A phenylalanine sits in the middle of a helical face, with leucines beside it and aspartates and glutamines around them. That face belongs to our target, a HEPN domain-containing protein from Actinomycetes, and our binder is a nanobody of 118 residues.

Here is the target: MPVDDLIRRVAVDRLELSATHLSAADHLLRESRFRMCVGRFYYAMYHVARAAAFVAFRGDDYERHAVLPQNLPSDLRDVDALSQDLQFARLLRNDADYDPYPASDQVWEADARGLSATASSFCAVVEQFVRSELESGI

And here is the starting nanobody: QVQLVESGGGLVQAGGSLRLSCVVSGSISDTDTFGWYRQAPGKQRELVAAIRPGDRTLYVDSVKGRFTISKDNAKKTVYLQMNSLKPEDTADYFCNLGEFFGSIGSVWGQGTQVTVSS

The two are predicted to dock like this:
């Protein structure tokens, strides 16, 4: 398989994985499963960001959660804001997964709704970048 | 319009402490999210700590147990207490005011320099 065809296939798979997480997160939010949807929104952002890094750097996708936000492609529109949003989302997901306090799911509603808006905007912008890169150079 | 002014930076030896202050023009709302970010030379700005509605805090792993974010509504001030400082903490520190989540459309201060010597 030519390298460009492999890069395209991996990038598209990551876009599909991102969309799967985003759809799951939206479903959980509609069911008022606030704490659980935080992780799904974050992983939607994470996977589309990996796709962007992969196409921009021709196979280096910065899979480590702590490193990826600071290595987004510089050609992304508003890349500094996207980096900051991904950093915030990662810490919010870490809290949602591991902080035993507070235990009540209801206290996560504001976080989940704010992250829903952020994740939707982030994924749309970054997916557009990935598809544009695949169209013009791969 | 809300303005943020940071202060409290300076030179400190490793193991020392500093308290950063961020004075807010206008009132602090219970619905506001405040963050402290830092930027070392040649690096992108990184989130250090945030305080969200309900006074719920977030910290990056490298500062957990050493740094504390807090706010004082009467003084219209957001703080970052930094203890057990390391040379790796050397950076410009910026206060940020955003909506519940995300930094798009947020307000930034001008920053205050922290230098930690070995």
């Amino acid at each position: 398989m030519p390298v460009d065809d492999l890069i395209r296939r991996v990038a598209v798979d990551r876009l599909e994985l991102s969309a799967t997480h985003l759809s799951a997160a939206d479903h959980l939010l509609r069911e008022s499963r606030f704490r659980m949807c935080v992780g799904r929104f974050y992983y939607a952002m994470y996977h589309v960001a990996r796709a962007a890094a992969f196409v921009a750097f021709r196979g280096d996708d910065y899979e480590r959660h702590a490193v990826l936000p600071q290595n987004l492609p510089s050609d992304l529109r508003d890349v500094d804001a996207l980096s900051q949003d991904l950093q915030f989302a990662r810490l919010l997901r870490n809290d949602a997964d591991y902080d035993p306090y507070p235990a009540s799911d209801q206290v996560w509603e504001a976080d989940a709704r704010g992250l829903s808006a952020t994740a939707s905007s982030f994924c749309a912008v970054v997916e557009q970048f990935v598809r544009s890169e695949l169209e013009s150079g791969i | 319009q809300v303005q943020l002014v940071e202060s409290g930076g300076g030179l400190v030896q490793a193991g020392g402490s500093l308290r950063l202050s961020c004075v807010v023009s206008g009132s602090i709302s219970d619905t506001d999210t405040f963050g402290w970010y830092r930027q070392a030379p040649g690096k992108q700005r990184e989130l250090v700590a945030a305080i969200r509605p309900g006074d719920r805090t977030l910290y990056v792993d490298s500062v957990k147990g050493r740094f504390t974010i807090s706010k004082d509504n009467a003084k219209k001030t957001v703080y970052l207490q930094m203890n057990s400082l390391k040379p790796e903490d050397t950076a410009d520190y910026f206060c940020n005011l955003g909506e519940f989540f995300g930094s798009i459309g947020s307000v930034w201060g001008q920053g205050t320099q922290v230098t930690v010597s070995s």

We number straight along each chain, without an antibody numbering scheme. The structures and the effects on binding all come from computation, not from experiment.

The phenylalanine is the target's F88, and at the start the binder surrounds it with T33, L47, A50, R52, L58 and F101. To one side, the binder's CDR3 loop reaches the target's D85; to the other, its CDR2 arginines reach the target's D111. Every mutation is made in the binder, on the best design so far.

We begin with F100G, which strips the ring from a CDR3 residue with no steady hold on the target. The variant is predicted to perform about on par with the starting design. Glycine makes no steady contact either, so the ring seems to contribute little in this setting. We keep F100.

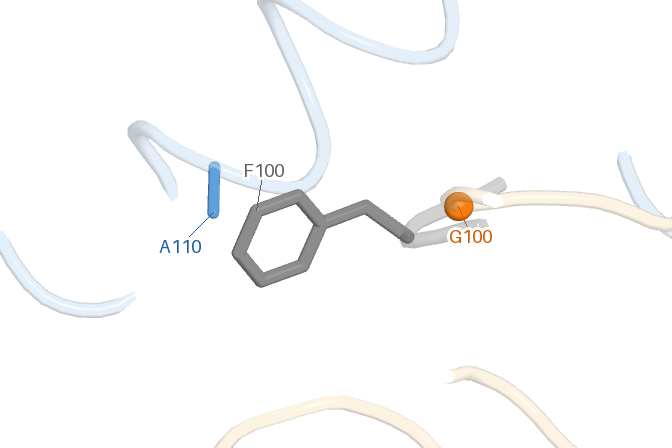
F100G is shown near the target's A110, with the old side chain in gray, the new one in orange and target residues in blue. Throughout, dashed lines are the polar contacts of just the one model drawn; the discussion ignores those that don't recur across predictions.

Next comes L58Q, in CDR2, where leucine lies against the target's F88, L91, L92 and D95. The predicted outcome is a decline in binding. Glutamine keeps L91 and hydrogen-bonds to D95, but lets go of F88 and L92. A polar amide is probably a poor neighbor for this greasy patch, even with a bond to offer.

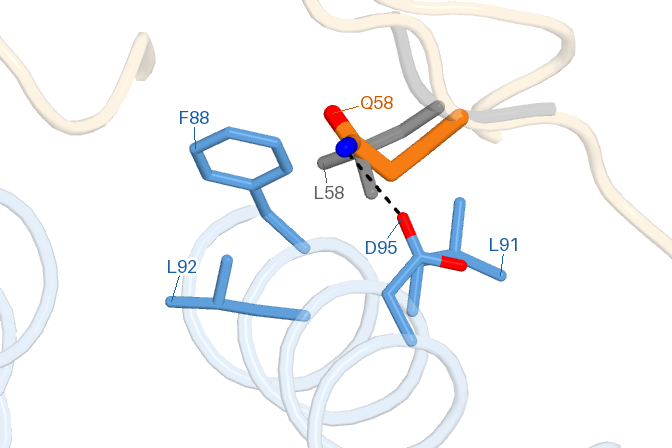
L58Q is shown with the target's F88, L91, L92 and D95.

A50F enlarges a small CDR2 residue that rests on the target's F88. The computed effect is unfavorable. The new ring touches both F88 and L91, but the binder's R52 and L58 lose F88, so the extra bulk seems to crowd its neighbors away. Alanine stays.

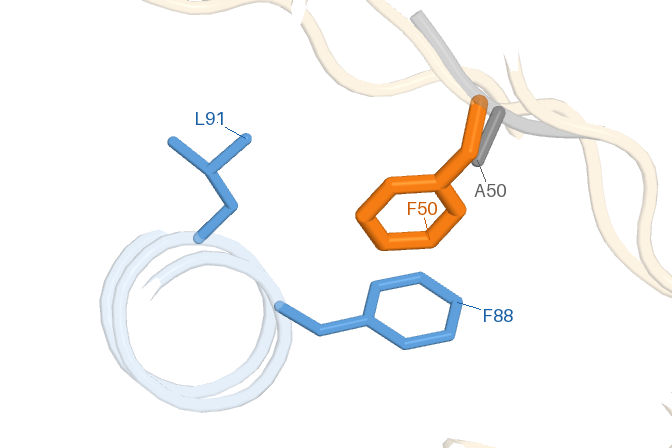
A50F is shown with the target's F88 and L91.

Now take S103F. This CDR3 serine hydrogen-bonds to the target's D85 through both backbone and side chain. Compared with the starting design, the variant's modelled binding is worse. Phenylalanine leans on the target's A81 and Q84, and the bonds to D85 disappear. The added packing apparently cannot pay for leaving that carboxylate without its partner.

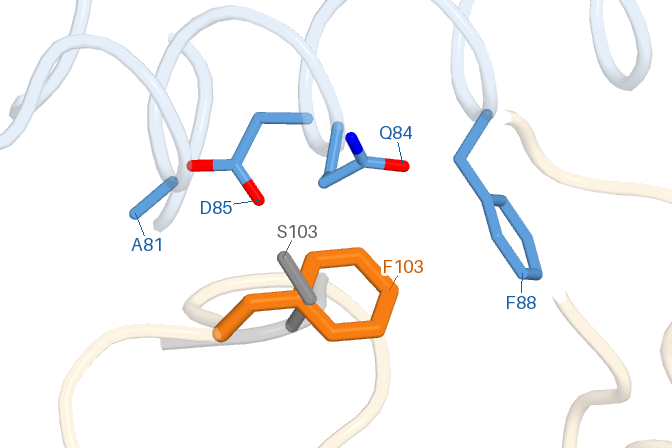
S103F is shown with the target's A81, Q84, D85 and F88.

One position earlier, G102T adds a side chain where glycine only grazes the target's D85. The likely effect is that binding gets stronger. Threonine itself merely brushes D85 and T118, but its surroundings change. The binder's F100 takes over from F101 against F88, the F101 backbone bonds to the target's T118, and the binder's K64 forms a salt bridge with D95. Replacing flexible glycine may settle the loop into a more useful shape. We carry G102T forward.

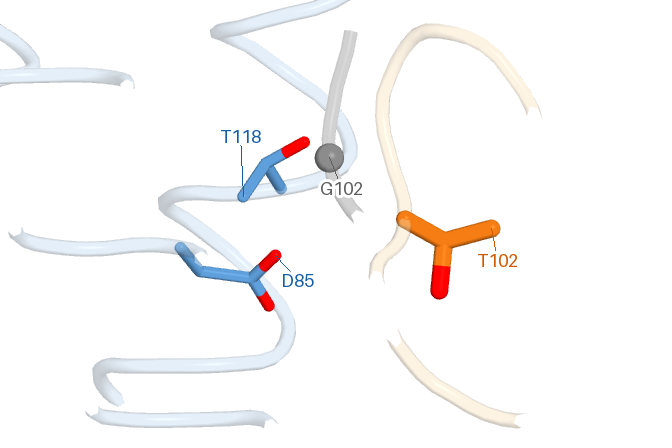
G102T is shown with the target's D85 and T118.

The next trial combines T33D, L58I, I104L and S106V. T33, in CDR1, touches the target's F88, and L58 covers the leucine patch. In CDR3, I104 skims the target's D78 and A81, and S106 skims Q84. Predicted affinity is severely compromised. No reliable pose emerges, so we have no new contacts to read. A charge beside F88 is a plausible suspect, but we cannot separate it from the other mutations.

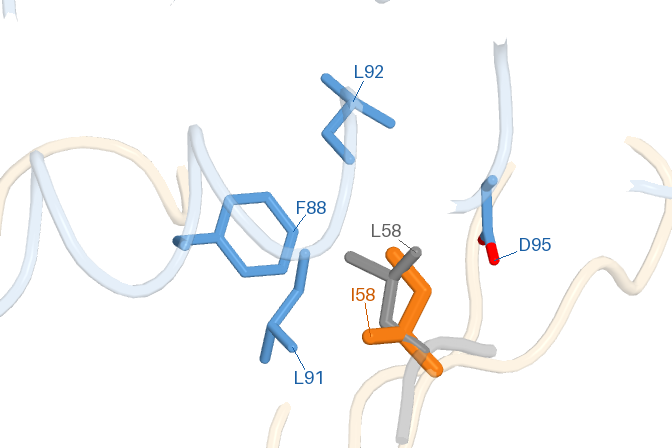
L58I is shown with the target's F88, L91, L92 and D95.

With S103L we return to the serine that bonds to the target's D85 and now also rests on A81 and Q84. The variant is predicted to perform far worse than the best design so far. Leucine touches only A81, and the bonds to D85 vanish, as does the K64 salt bridge. As with phenylalanine, the likely trouble is a nonpolar side chain facing an acid.

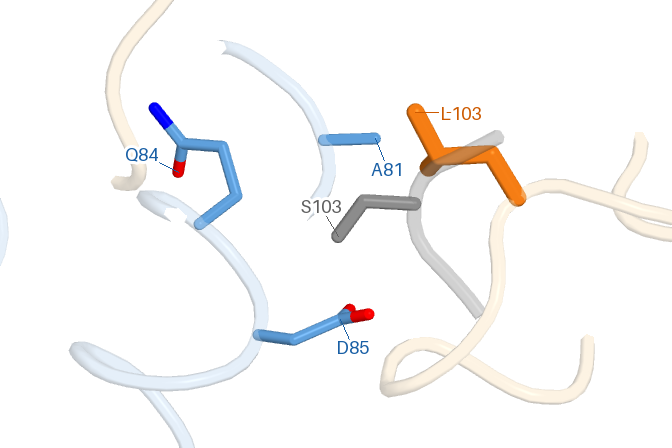
S103L is shown with the target's A81, Q84 and D85.

Then we have R52Y, Y59H, T102S and S106N together. R52 forms a salt bridge with the target's D111, while Y59 just reaches L91, T102 brushes D85 and T118, and S106 skims Q84. The modelled outcome is a decline. Tyrosine lies against F88 and D111 but has no charge to offer, and N106 gains a hydrogen bond to Q84. Losing the salt bridge could explain the result, though so could disturbing the recently added threonine.

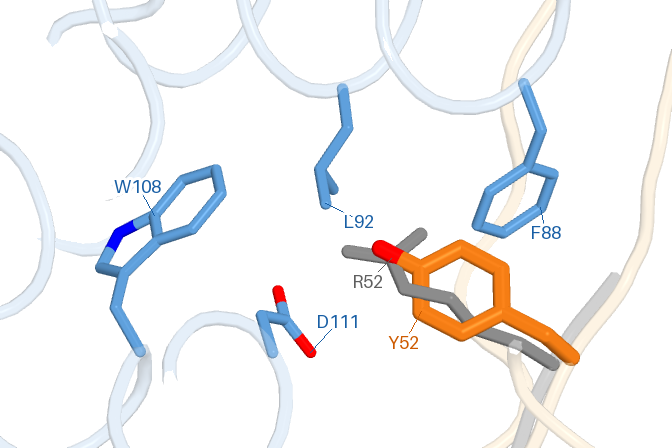
R52Y is shown with the target's F88, L92, W108 and D111.

L58N revisits the leucine that spans the target's F88, L91, L92 and D95. The computed effect is strongly unfavorable. Asparagine behaves much as glutamine did, keeping L91 and bonding to D95 while giving up F88 and L92. That strengthens the inference that an amide is unwelcome here.

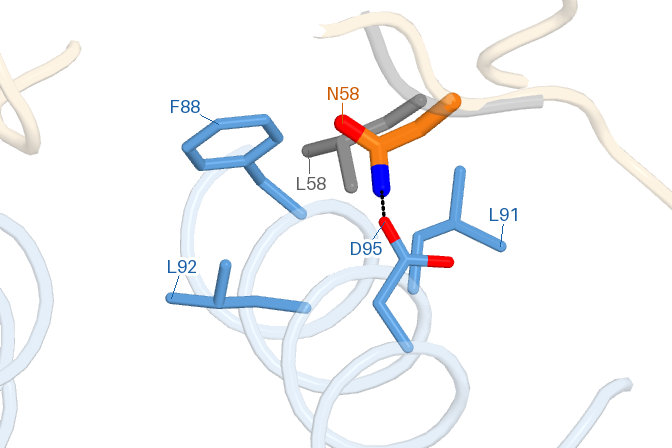
L58N is shown with the target's F88, L91, L92 and D95.

Y59F, N96Y, T102S and S106D all alter residues at the fringe. Y59 grazes the target's L91, N96 and S106 graze Q84, and T102 grazes D85 and T118. Against the best design so far, predicted binding is much worse. The replacements barely reach the target, if at all, yet the unmutated S103 loses its backbone bond to D85 and its contact with Q84. These outlying residues may help position CDR3, though we cannot say which matters.

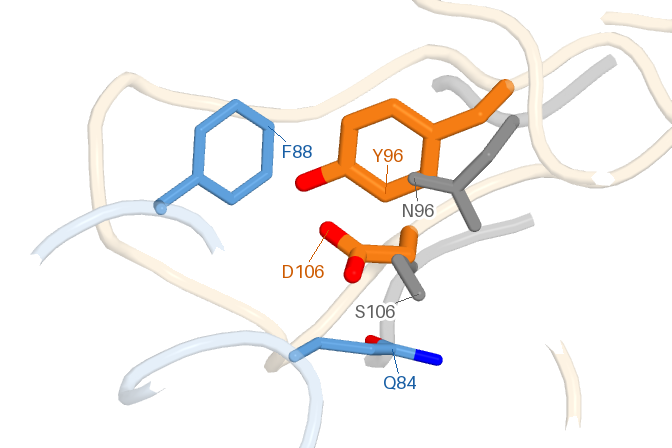
N96Y and S106D are shown with the target's Q84 and F88.

T33V swaps a hydroxyl for a methyl on the CDR1 residue that touches the target's F88. Binding is expected to get stronger. Valine keeps that contact, the binder's F101 returns to F88 in place of F100, and S106 bonds to the target's Q84. With nearly the same shape and no polar group to bury, valine probably suits the ring better. T33V joins the best design so far.

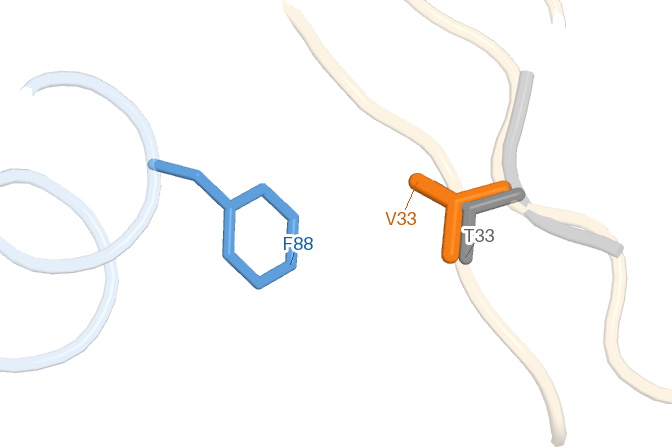
T33V is shown with the target's F88.

Now consider D32N, L58A, Y59M and F101Y. D32 has no steady contact, L58 covers the leucine patch, and Y59 grazes the target's L91. F101 lies among the target's F88, L92, D111, G114 and L115, with its backbone bonded to T118. Predicted affinity is improved. Tyrosine keeps most of that packing and adds a hydrogen bond to D111, and the binder's R52 gains a salt bridge to D95. A58 touches only L91, while N32 and M59 remain peripheral.

Tyrosine is an attractive explanation, offering a ring to the greasy surface and a hydroxyl to the acid, but no variant isolates it. We do learn that position 58 can manage without a large side chain in this company. All four mutations go forward.

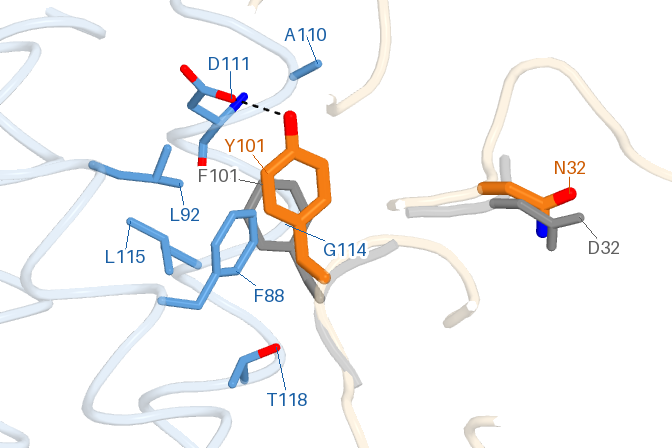
F101Y and D32N are shown with the target's F88, L92, A110, D111, G114, L115 and T118.

R56F, F100N, Y101M and S103H come next. R56, in CDR2, pairs with the target's D95 and D111, bonds to the V107 backbone and rests on the target's W108. F100 touches G114, Y101 holds its place by F88 and D111, and S103 bonds to D85. The variant is predicted to perform worse than the best design so far. Histidine preserves the D85 bonds, but F56 hardly reaches V107, N100 loses steady contact, and methionine gives up the hydrogen bond to D111. The cost plausibly lies around the target's D95 and D111, though the mutations are not separable.

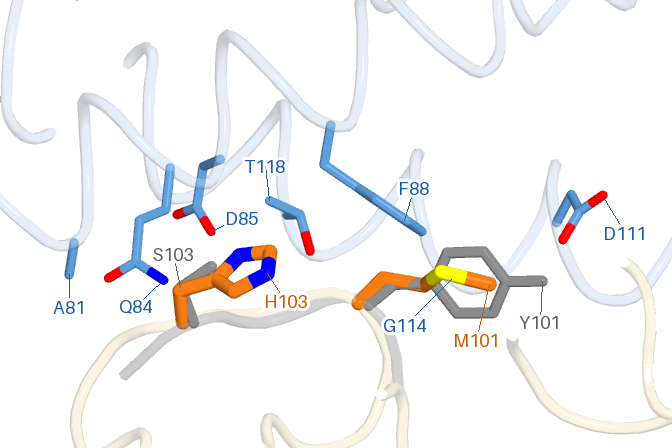
Y101M and S103H are shown with the target's A81, Q84, D85, F88, D111, G114 and T118.

S103N puts an amide in place of the serine that meets the target's A81, Q84 and D85. The modelled outcome is essentially no change. Asparagine reproduces the packing and the bonds to D85, which suggests that hydrogen bonding matters more here than serine itself. With no clear gain, serine stays.

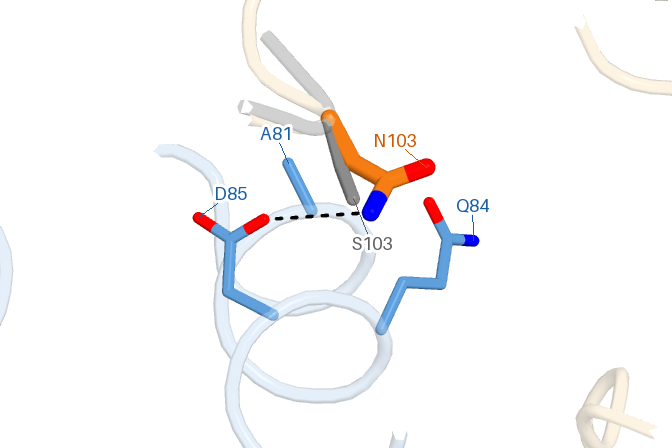
S103N is shown with the target's A81, Q84 and D85.

R56Y, on its own, replaces the arginine that reaches the target's D95, V107, W108 and D111. The computed effect is sharply unfavorable. Tyrosine only leans on V107, and the neighboring R52 also loses its salt bridge to D95. This acidic end of the site appears to need arginine's charge and reach, which an aromatic ring cannot supply.

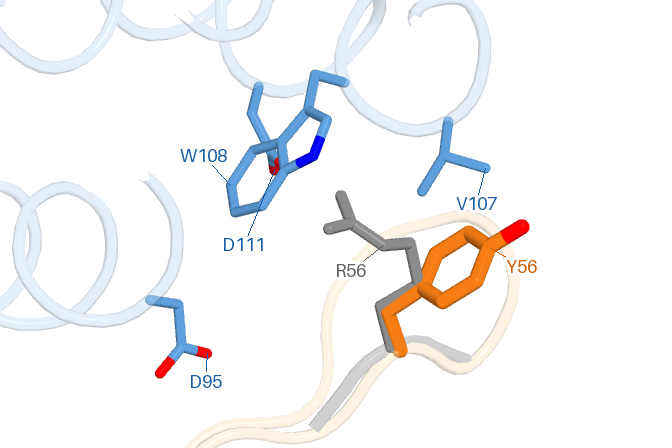
R56Y is shown with the target's D95, V107, W108 and D111.

We turn to R52H, M59L, F100N and S106T. R52 now touches the target's L92 and pairs with D95 and D111, F100 rests on G114, and M59 and S106 graze L91 and Q84 respectively. The variant's predicted binding is judged far worse. The whole pose shifts: H52 touches F88 without any salt bridge, V33 leaves F88, and the other replacements make little or no contact. R52 may help hold the nanobody in register, although it is not tested alone.

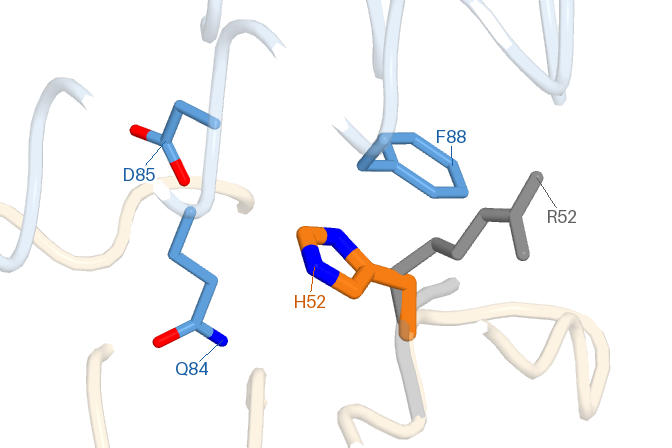
R52H is shown with the target's Q84, D85 and F88, with the old binder laid onto the new pose.

Another trial brings A50I, N96H, Y101L and S103R. A50 rests on the target's F88, N96 skims Q84, Y101 packs by F88 and bonds to D111 and T118, and S103 bonds to D85. Binding is expected to get much weaker. I50 reaches L91 as well as F88, H96 makes no steady contact, and R103 forms a salt bridge with D85 in place of serine's hydrogen bonds. L101, however, only skims the helix around G114. Losing the tyrosine's contacts is a likely contributor, and the new salt bridge does not rescue the combination.

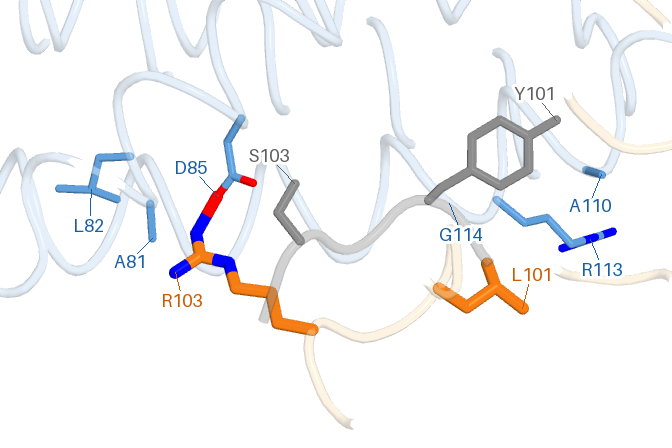
Y101L and S103R are shown with the target's A81, L82, D85, A110, R113 and G114, with the old binder laid onto the new pose.

The best design overall therefore carries D32N, T33V, L58A, Y59M, F101Y and G102T. Its interface is confidently modelled, and it is predicted to bind far better than the starting nanobody.

Here is its sequence: QVQLVESGGGLVQAGGSLRLSCVVSGSISDTNVFGWYRQAPGKQRELVAAIRPGDRTAMVDSVKGRFTISKDNAKKTVYLQMNSLKPEDTADYFCNLGEFYTSIGSVWGQGTQVTVSS

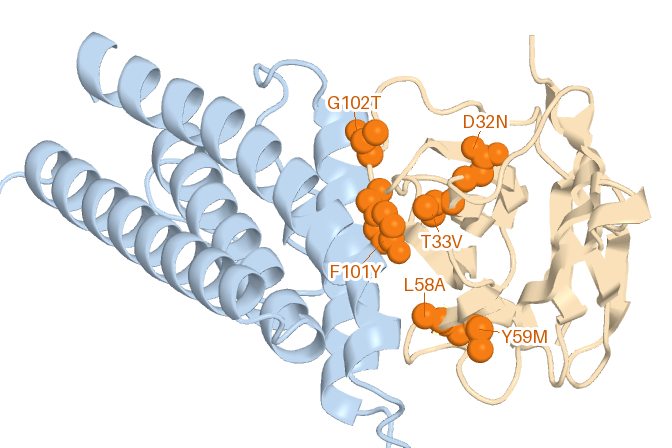
The final complex is shown with the target in pale blue, the binder in pale orange and the side chains that differ from the start as orange spheres.

So what does this target want? Around its F88, L91 and L92, the predictions favor nonpolar side chains of modest size: valine at binder position 33, alanine at 50, and leucine or, in the final combination, alanine at 58. The best design also lays an aromatic ring there from position 101, a tyrosine that bonds to the target's D111. Binder framework residues Y37, Q44, R45, L47 and W108 meet the target's Q70, Q84, Q87 and the nonpolar patch, though none of them was varied.

For the target's D95 and D111, the predictions favor arginines at 52 and 56, with the clearer evidence at 56. For D85, they favor a small hydrogen-bonding residue at 103, serine or asparagine, with threonine preferred to glycine beside it at 102. They argue against bulk at 50, amides at 58, greasy side chains at 103, and trading the CDR2 arginines for rings.